Substitutions in an antibody Fv against Immunity protein 51

The target is Immunity protein 51 from Isosphaeraceae: MGGEAYFVAPDACPRRSVSDHVQQLTATGYPCREEADEWGHWVVFDGLESTLNFTVEEGVAVFATFEMAVMNDPPELFDAVERAFAEAGWETGPVEEG

The starting Fv, numbered sequentially along each chain: VH: QVQLQESGPGLVAPSQSLSITCTVSGFFLIGFAVNWVRQPPGKGLEWLGMILYDGDTSYNSALKSRLSISKDNSKSQVFLKMNSLHTDDTARYYCARLSRGGLGYWGQGTTLTVSS VL: DIVLTQSPASLSASVGETVTITCRASGNIDNKLAWYQQKQGKSPQLLVYYANTLADGVPSRFSGSGSGTQYSLKINSLQPDDFGSYYCQHSYNTPWTFGGGTKLEIK

Computed backbone of the complex, before any changes:
Amino acid sequence: MGGEAYFVAPDACPRRSVSDHVQQLTATGYPCREEADEWGHWVVFDGLESTLNFTVEEGVAVFATFEMAVMNDPPELFDAVERAFAEAGWETGPVEEG
Amino acid sequence: QVQLQESGPGLVAPSQSLSITCTVSGFFLIGFAVNWVRQPPGKGLEWLGMILYDGDTSYNSALKSRLSISKDNSKSQVFLKMNSLHTDDTARYYCARLSRGGLGYWGQGTTLTVSS
Amino acid sequence: DIVLTQSPASLSASVGETVTITCRASGNIDNKLAWYQQKQGKSPQLLVYYANTLADGVPSRFSGSGSGTQYSLKINSLQPDDFGSYYCQHSYNTPWTFGGGTKLEIK
């Protein structure tokens, strides 16, 4: 249940931390924060159930997975997330396995 | 679609070693922890260990000396090895991907029988 | 290692009843508790995480509660599809552990 979307930073993309992405995403009207967790780099949206997982290499976010809570969250969240990553110069991976 | 599938030998003799492969699709291993869980026939779930997104591992305290978990991110595979098998290791072995707060995606499991 | 003690080990109930399953931790797990449902012959499925958050698509008649060392899973108005086994599991620190399970059977 639910869907996943993938975003990847091309080699030429500016180097950004998870914190930088959180600031950009919050500006889209969906406040979010990085959750303190030793099991993964999770970003959660205030009052919502969808999450972003970031892959980090040496402090730089290089890959992201958006886990969509399609039953509980507004579909507009996905559009905002997709737009934010597009504005950051990231590419979208396939909906199914790439 | 996130999918996980376990494959293993099915039947092994006591004292031998086990190797089970978890092949994943629909996500990249570099982003997520993968767990191994087993279930003996008619019994409950037992956590065996996990490999984190960065390759660090943790193991069940009672089994740690016999377990090894590794992965190959480029092949989308996670490996479970267990040495010095005995009949109590007979179980269904699952791999599962960690979602936020819990194991959100599970393989179908593969049965290992340890019998002389 | 943190030990999770589930009770009851088994439970018989009728369709339409409300049941509660408990999970007690041997130390504080700070709401890092998940509940799983396992139907006969199937893989476990995540129902609840962080003690009280429903996984996507799980019916609202399921609810989790608790804090510290005491946690519960409540199932209102049981449906035929709810019969099976239930496990709690903590992810507070390693090693992670499961409770012993609760088998929910039709009366």

All structures and binding effects here are computed from modelled interfaces, not measured.

1. With leucine in place of VH Phe28 and isoleucine in place of VL Trp96, the binder is predicted to perform far worse than the starting Fv, which remains the parent sequence. In the parent, VH Phe28 in CDR-H1 rests against target Phe63, and VL Trp96 in CDR-L3 against target Trp39. The new design cannot be placed reliably on the target, so contacts do not reveal which substitution is responsible.

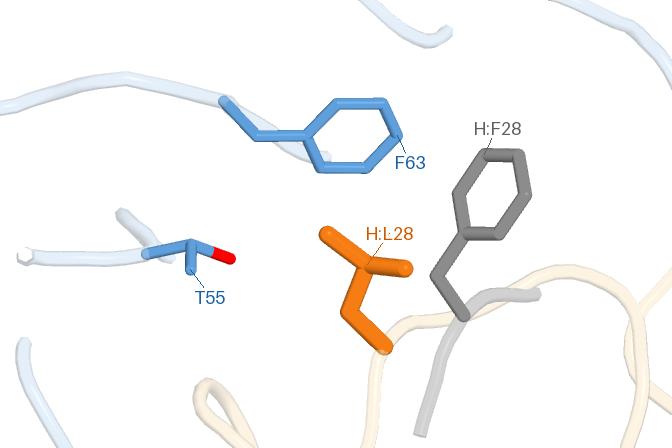
Leucine (orange) in place of VH Phe28 (gray), with target Thr55 and Phe63 (blue). Throughout, dashed lines are the polar contacts of just the one model drawn; the discussion ignores those that don't recur across predictions.

2. Versus the parent sequence, a design with isoleucine in place of VH Ala33 and asparagine in place of VH Tyr53 is predicted to bind better. In CDR-H1, isoleucine packs against target Trp39, which alanine only grazes. In CDR-H2, asparagine trades tyrosine's contacts with target Trp39, Gly40 and His41 for hydrogen bonds to target Asn53 and Thr55. Fuller hydrophobic packing, the new polar pairing or both may account for the gain. Both substitutions are kept.

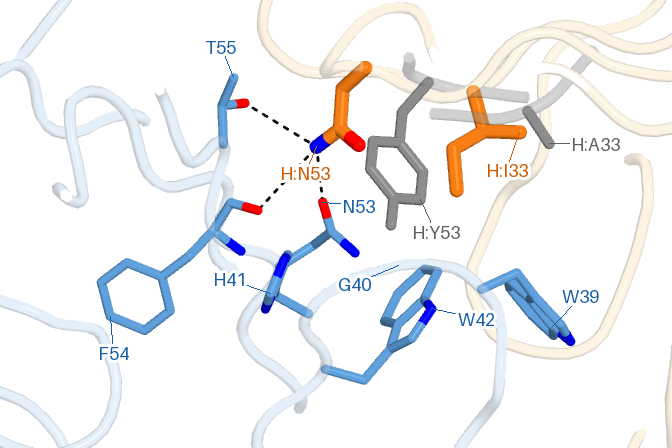
Asparagine in place of VH Tyr53 and isoleucine in place of VH Ala33, with target Trp39, His41, Asn53 and Thr55.

3. Carrying leucine in place of VH Phe28 as its only change, the binder improves in predicted binding and becomes the parent sequence. Phenylalanine at this stage lies against target Pro94. Leucine contacts target Tyr6 and Glu96, and its backbone hydrogen-bonds to Tyr6, perhaps because the smaller side chain lets CDR-H1 settle closer. This points to VL Ile96 as the liability in design 1, although the surrounding sequence differs.

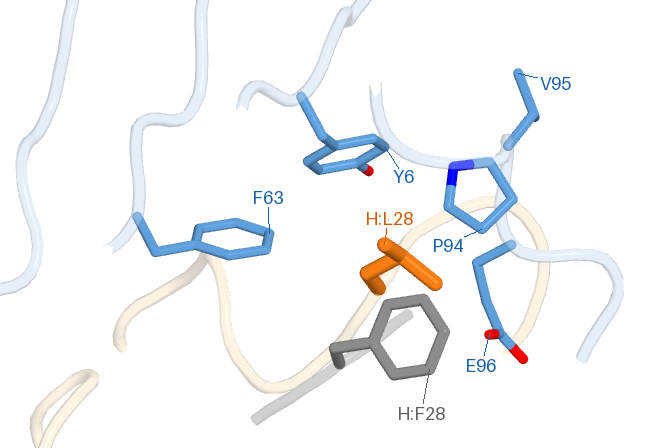
Leucine in place of VH Phe28, with target Tyr6, Pro94 and Glu96.

4. With asparagine in place of VL Tyr50, the design is expected to bind about as well as the parent sequence, which is retained. This CDR-L2 position is peripheral: tyrosine brushes target Glu35, and asparagine brushes target Glu49. A new salt bridge from VL Lys32 to target Glu35 brings no evident net benefit.

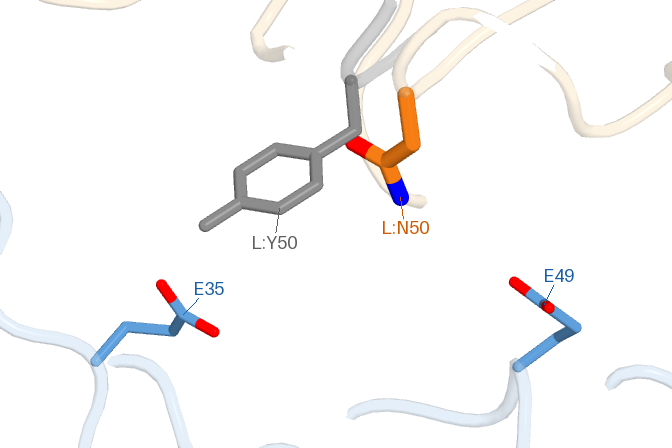
Asparagine in place of VL Tyr50, with target Glu35 and Glu49.

5. If the binder takes serine in place of VH Leu28 and aspartate in place of VH Arg97, its complex is predicted to form far less readily. The CDR-H3 arginine forms salt bridges with target Glu4 and Glu67, whereas aspartate holds no lasting contact and is probably repelled. Serine gives up target Tyr6 and Glu96 for Phe63. Either loss could matter, and neither substitution is kept.

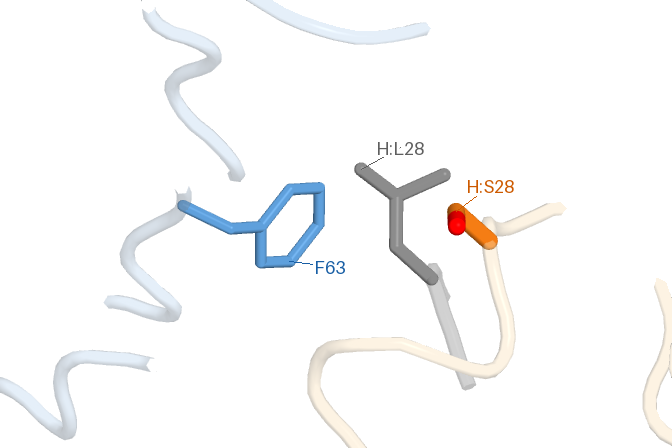
Serine in place of VH Leu28, with target Phe63 and the parent overlaid on the new pose.

6. The design with glycine in place of VH Asp54 underperforms the parent sequence in modelled binding and is dropped. This CDR-H2 aspartate only skims target Val56, as glycine does target Thr55, and nearby binder residues even gain hydrogen bonds. The contacts do not explain the decline, though glycine may make the loop costlier to hold in shape.

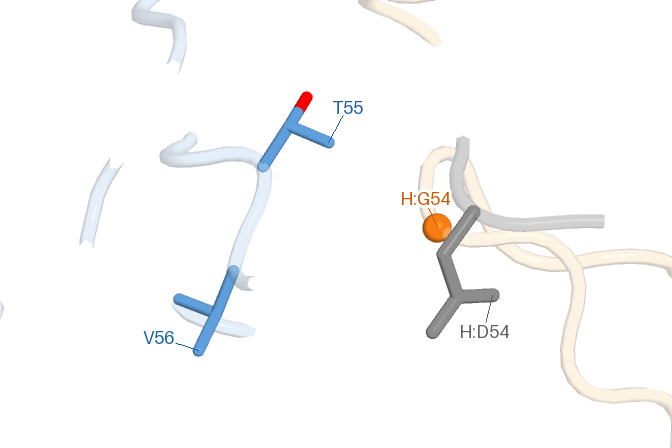
Glycine in place of VH Asp54, with target Thr55 and Val56.

7. Relative to the parent sequence, proline in place of VH Gly26 with glycine in place of VH Arg100 gives far worse predicted binding. The CDR-H3 arginine pairs its charge with target Glu35 and lies against target Trp42, Val44 and Thr51. Glycine offers only a backbone hydrogen bond to target Glu67. In CDR-H1, proline loses faint contacts with target Glu4, Glu96 and Gly98. The missing arginine is a plausible cause, but proline may also strain its loop. Both are discarded.

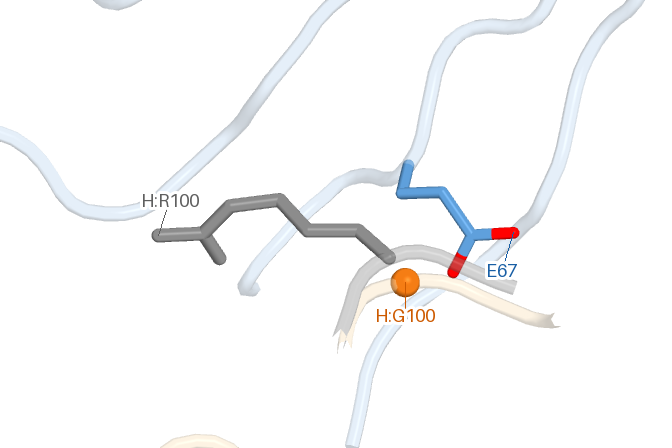
Glycine in place of VH Arg100, with target Glu67 and the parent overlaid on the new pose.

8. Carrying alanine in place of VH Leu52, the binder is impaired in computed binding, so the parent sequence stands. The CDR-H2 leucine sits against target Trp39, while alanine keeps no steady contact. A methyl group seems too short to cover this part of the indole ring.

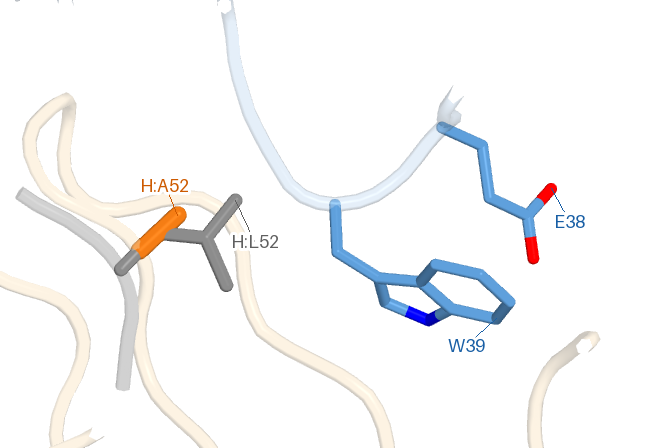
Alanine in place of VH Leu52, with target Glu38 and Trp39.

9. With lysine in place of VL Tyr49 and phenylalanine in place of VL Trp96, the design is expected to be a stronger binder than the parent sequence. The framework tyrosine hardly reaches target Glu49, but lysine forms a salt bridge with it. Phenylalanine preserves aromatic packing against target Trp39, which also gains contact with VH Leu98 and a hydrogen bond to the backbone of VL Ser91. Charge pairing and a better fit around the indole may both contribute, and both substitutions are carried forward.

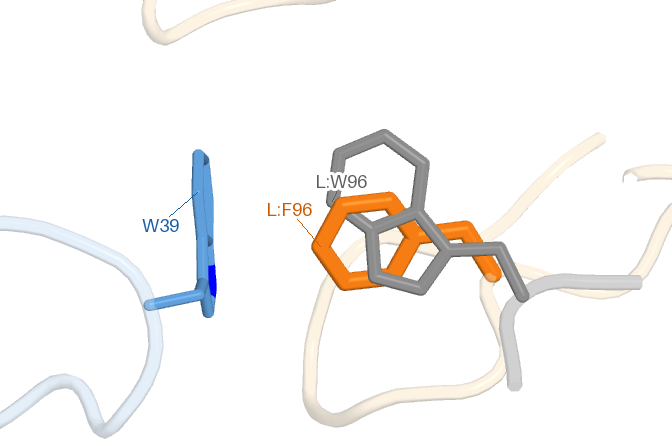
Phenylalanine in place of VL Trp96, with target Trp39.

10. If the binder takes phenylalanine in place of VH Leu103 and tyrosine in place of VL Lys49, its complex is predicted to form less readily. Restoring tyrosine removes the salt bridge to target Glu49, which supports a role for lysine in design 9. Neither residue at VH 103 steadily contacts the target, though the larger ring could disturb CDR-H3. The parent sequence is unchanged.

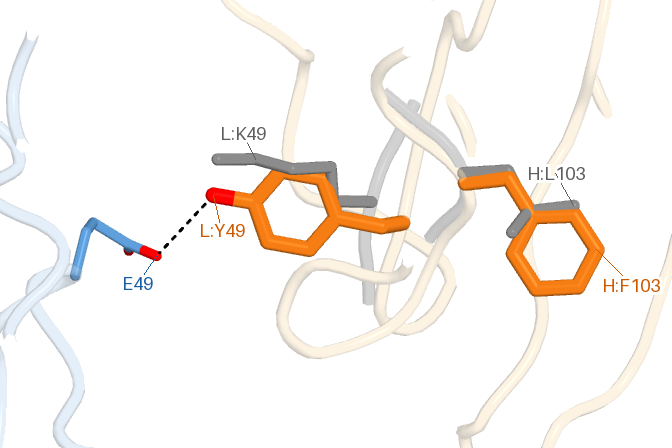
Tyrosine in place of VL Lys49 and phenylalanine in place of VH Leu103, with target Glu49.

11. The design with arginine in place of VH Ser99 falls short of the parent sequence in predicted binding. This CDR-H3 serine hydrogen-bonds to target Glu67. Arginine makes a salt bridge there, hydrogen-bonds to target Thr65 and touches target Trp42. However, VH Leu28 loses its hydrogen bond to target Tyr6 and its packing against target Pro94 and Glu96. The added bulk may shift the binder at a cost exceeding the local gain, and serine stays.

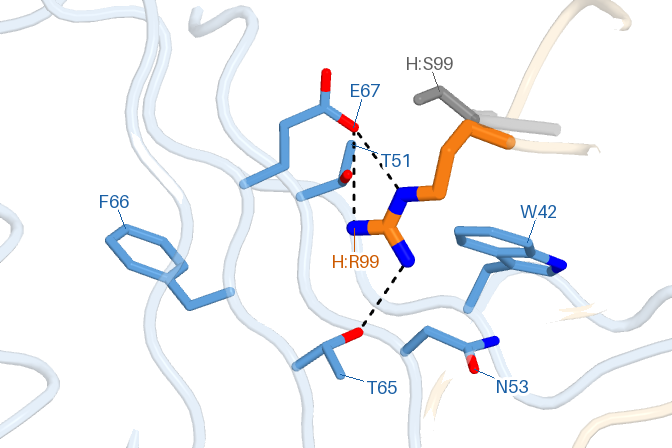
Arginine in place of VH Ser99, with target Trp42, Thr65 and Glu67.

12. Versus the parent sequence, a design with isoleucine in place of VH Met50 and tryptophan in place of VL Lys32 is predicted to bind far worse. In CDR-H2, methionine reaches target Trp39, but the shorter, branched isoleucine does not hold that contact. In CDR-L1, lysine's salt bridge to target Asp37 gives way to an uncharged ring against target Glu35. Lost packing and lost charge pairing may each contribute. Neither substitution is kept.

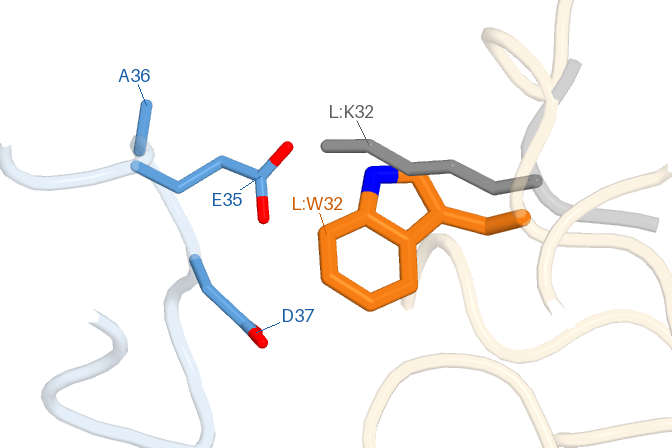
Tryptophan in place of VL Lys32, with target Glu35, Ala36 and Asp37.

13. Carrying leucine in place of VH Phe27 and asparagine in place of VH Arg97, the binder is greatly impaired in predicted binding and is set aside. The CDR-H1 leucine packs against target Tyr6, which phenylalanine merely brushes. Asparagine, however, cannot replace the salt bridges to target Glu4 and Glu67. Together with design 5, this suggests that arginine matters here, although neither design changes it alone.

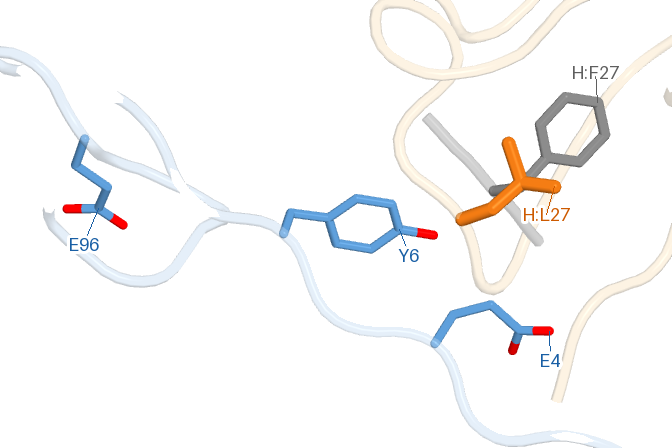
Leucine in place of VH Phe27, with target Glu4, Tyr6 and Glu96.

14. If the binder takes methionine in place of VH Leu98, its complex is expected to form about as readily. Both side chains reach from CDR-H3 to target Trp39, and their similar size and hydrophobicity probably make them interchangeable. The parent sequence keeps leucine.

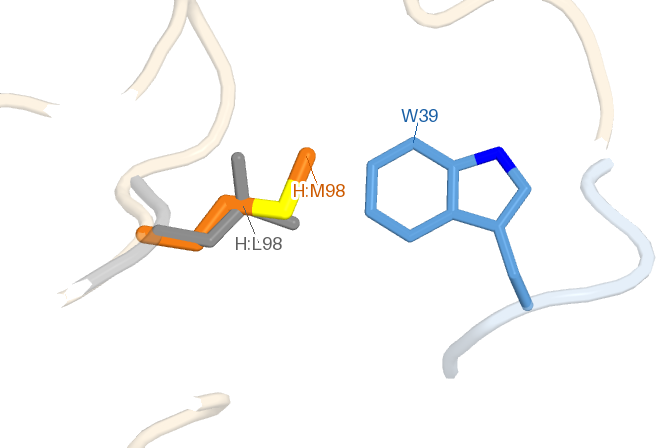
Methionine in place of VH Leu98, with target Trp39.

15. The design with serine in place of VL Tyr92 roughly matches the parent sequence in modelled binding and is not adopted. The CDR-L3 tyrosine only grazes target Trp39, and serine makes no stable contact, so the ring apparently adds little.

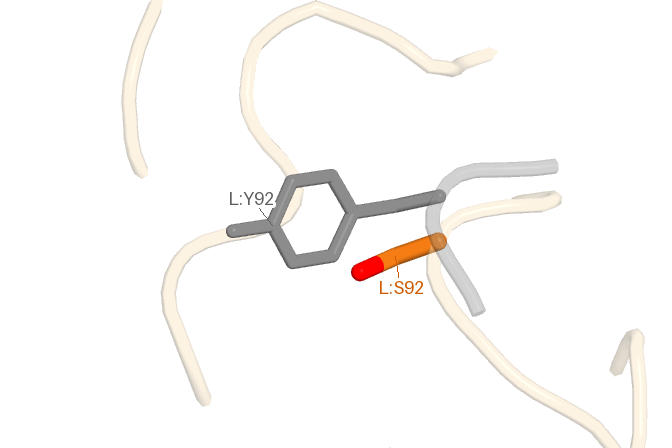
Serine in place of VL Tyr92, with no target residue near enough to draw.

16. Compared with the parent sequence, serine in place of VL Asn93 gives about equal predicted binding. Both small polar residues make only glancing contact from CDR-L3 to target Glu38, which may explain the tolerance. Asparagine is retained.

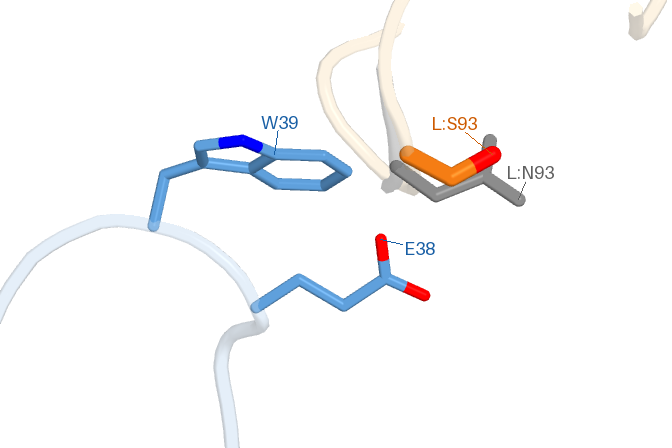
Serine in place of VL Asn93, with target Glu38 and Trp39.

The best overall is design 9, predicted to bind far better than the starting Fv through a confidently modelled interface. It carries VH Leu28, Ile33 and Asn53 with VL Lys49 and Phe96: VH: QVQLQESGPGLVAPSQSLSITCTVSGFLLIGFIVNWVRQPPGKGLEWLGMILNDGDTSYNSALKSRLSISKDNSKSQVFLKMNSLHTDDTARYYCARLSRGGLGYWGQGTTLTVSS VL: DIVLTQSPASLSASVGETVTITCRASGNIDNKLAWYQQKQGKSPQLLVKYANTLADGVPSRFSGSGSGTQYSLKINSLQPDDFGSYYCQHSYNTPFTFGGGTKLEIK

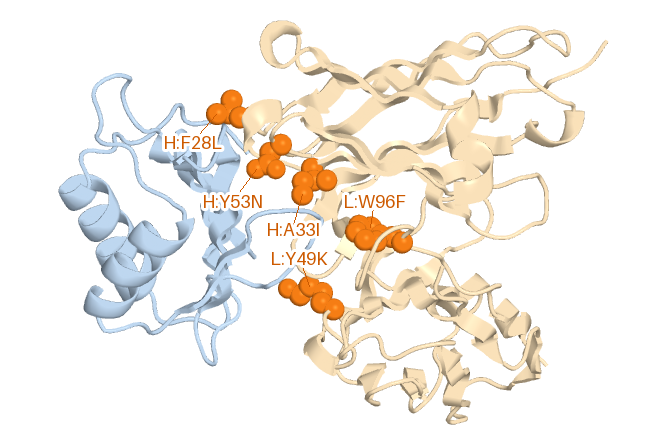
The final complex, with the target pale blue, the binder pale orange and side chains that differ from the start as orange spheres.

The predictions favor a binder that surrounds target Trp39 with hydrophobic side chains: VH Ile33, Met50 and Leu52, leucine or methionine at VH 98, and an aromatic ring at VL 96. They also favor positive charges facing the target's acidic residues, with VH Arg97 at Glu4 and Glu67, VH Arg100 at Glu35 and Asp37, VL Lys32 at Asp37 and VL Lys49 at Glu49. Along the target's strands, VH Leu28 and Phe32 pack against target Tyr6, while the small polar VH Asn53 and Ser99 supply hydrogen bonds. Several of these preferences rest on paired substitutions.

VL 50, 92 and 93 tolerate the smaller polar residues tried. The changes to avoid appear to be losing packing around target Trp39, removing or reversing the paired positive charges, placing glycine at VH 54, and crowding VH 99 with arginine, even though its charge suits the target.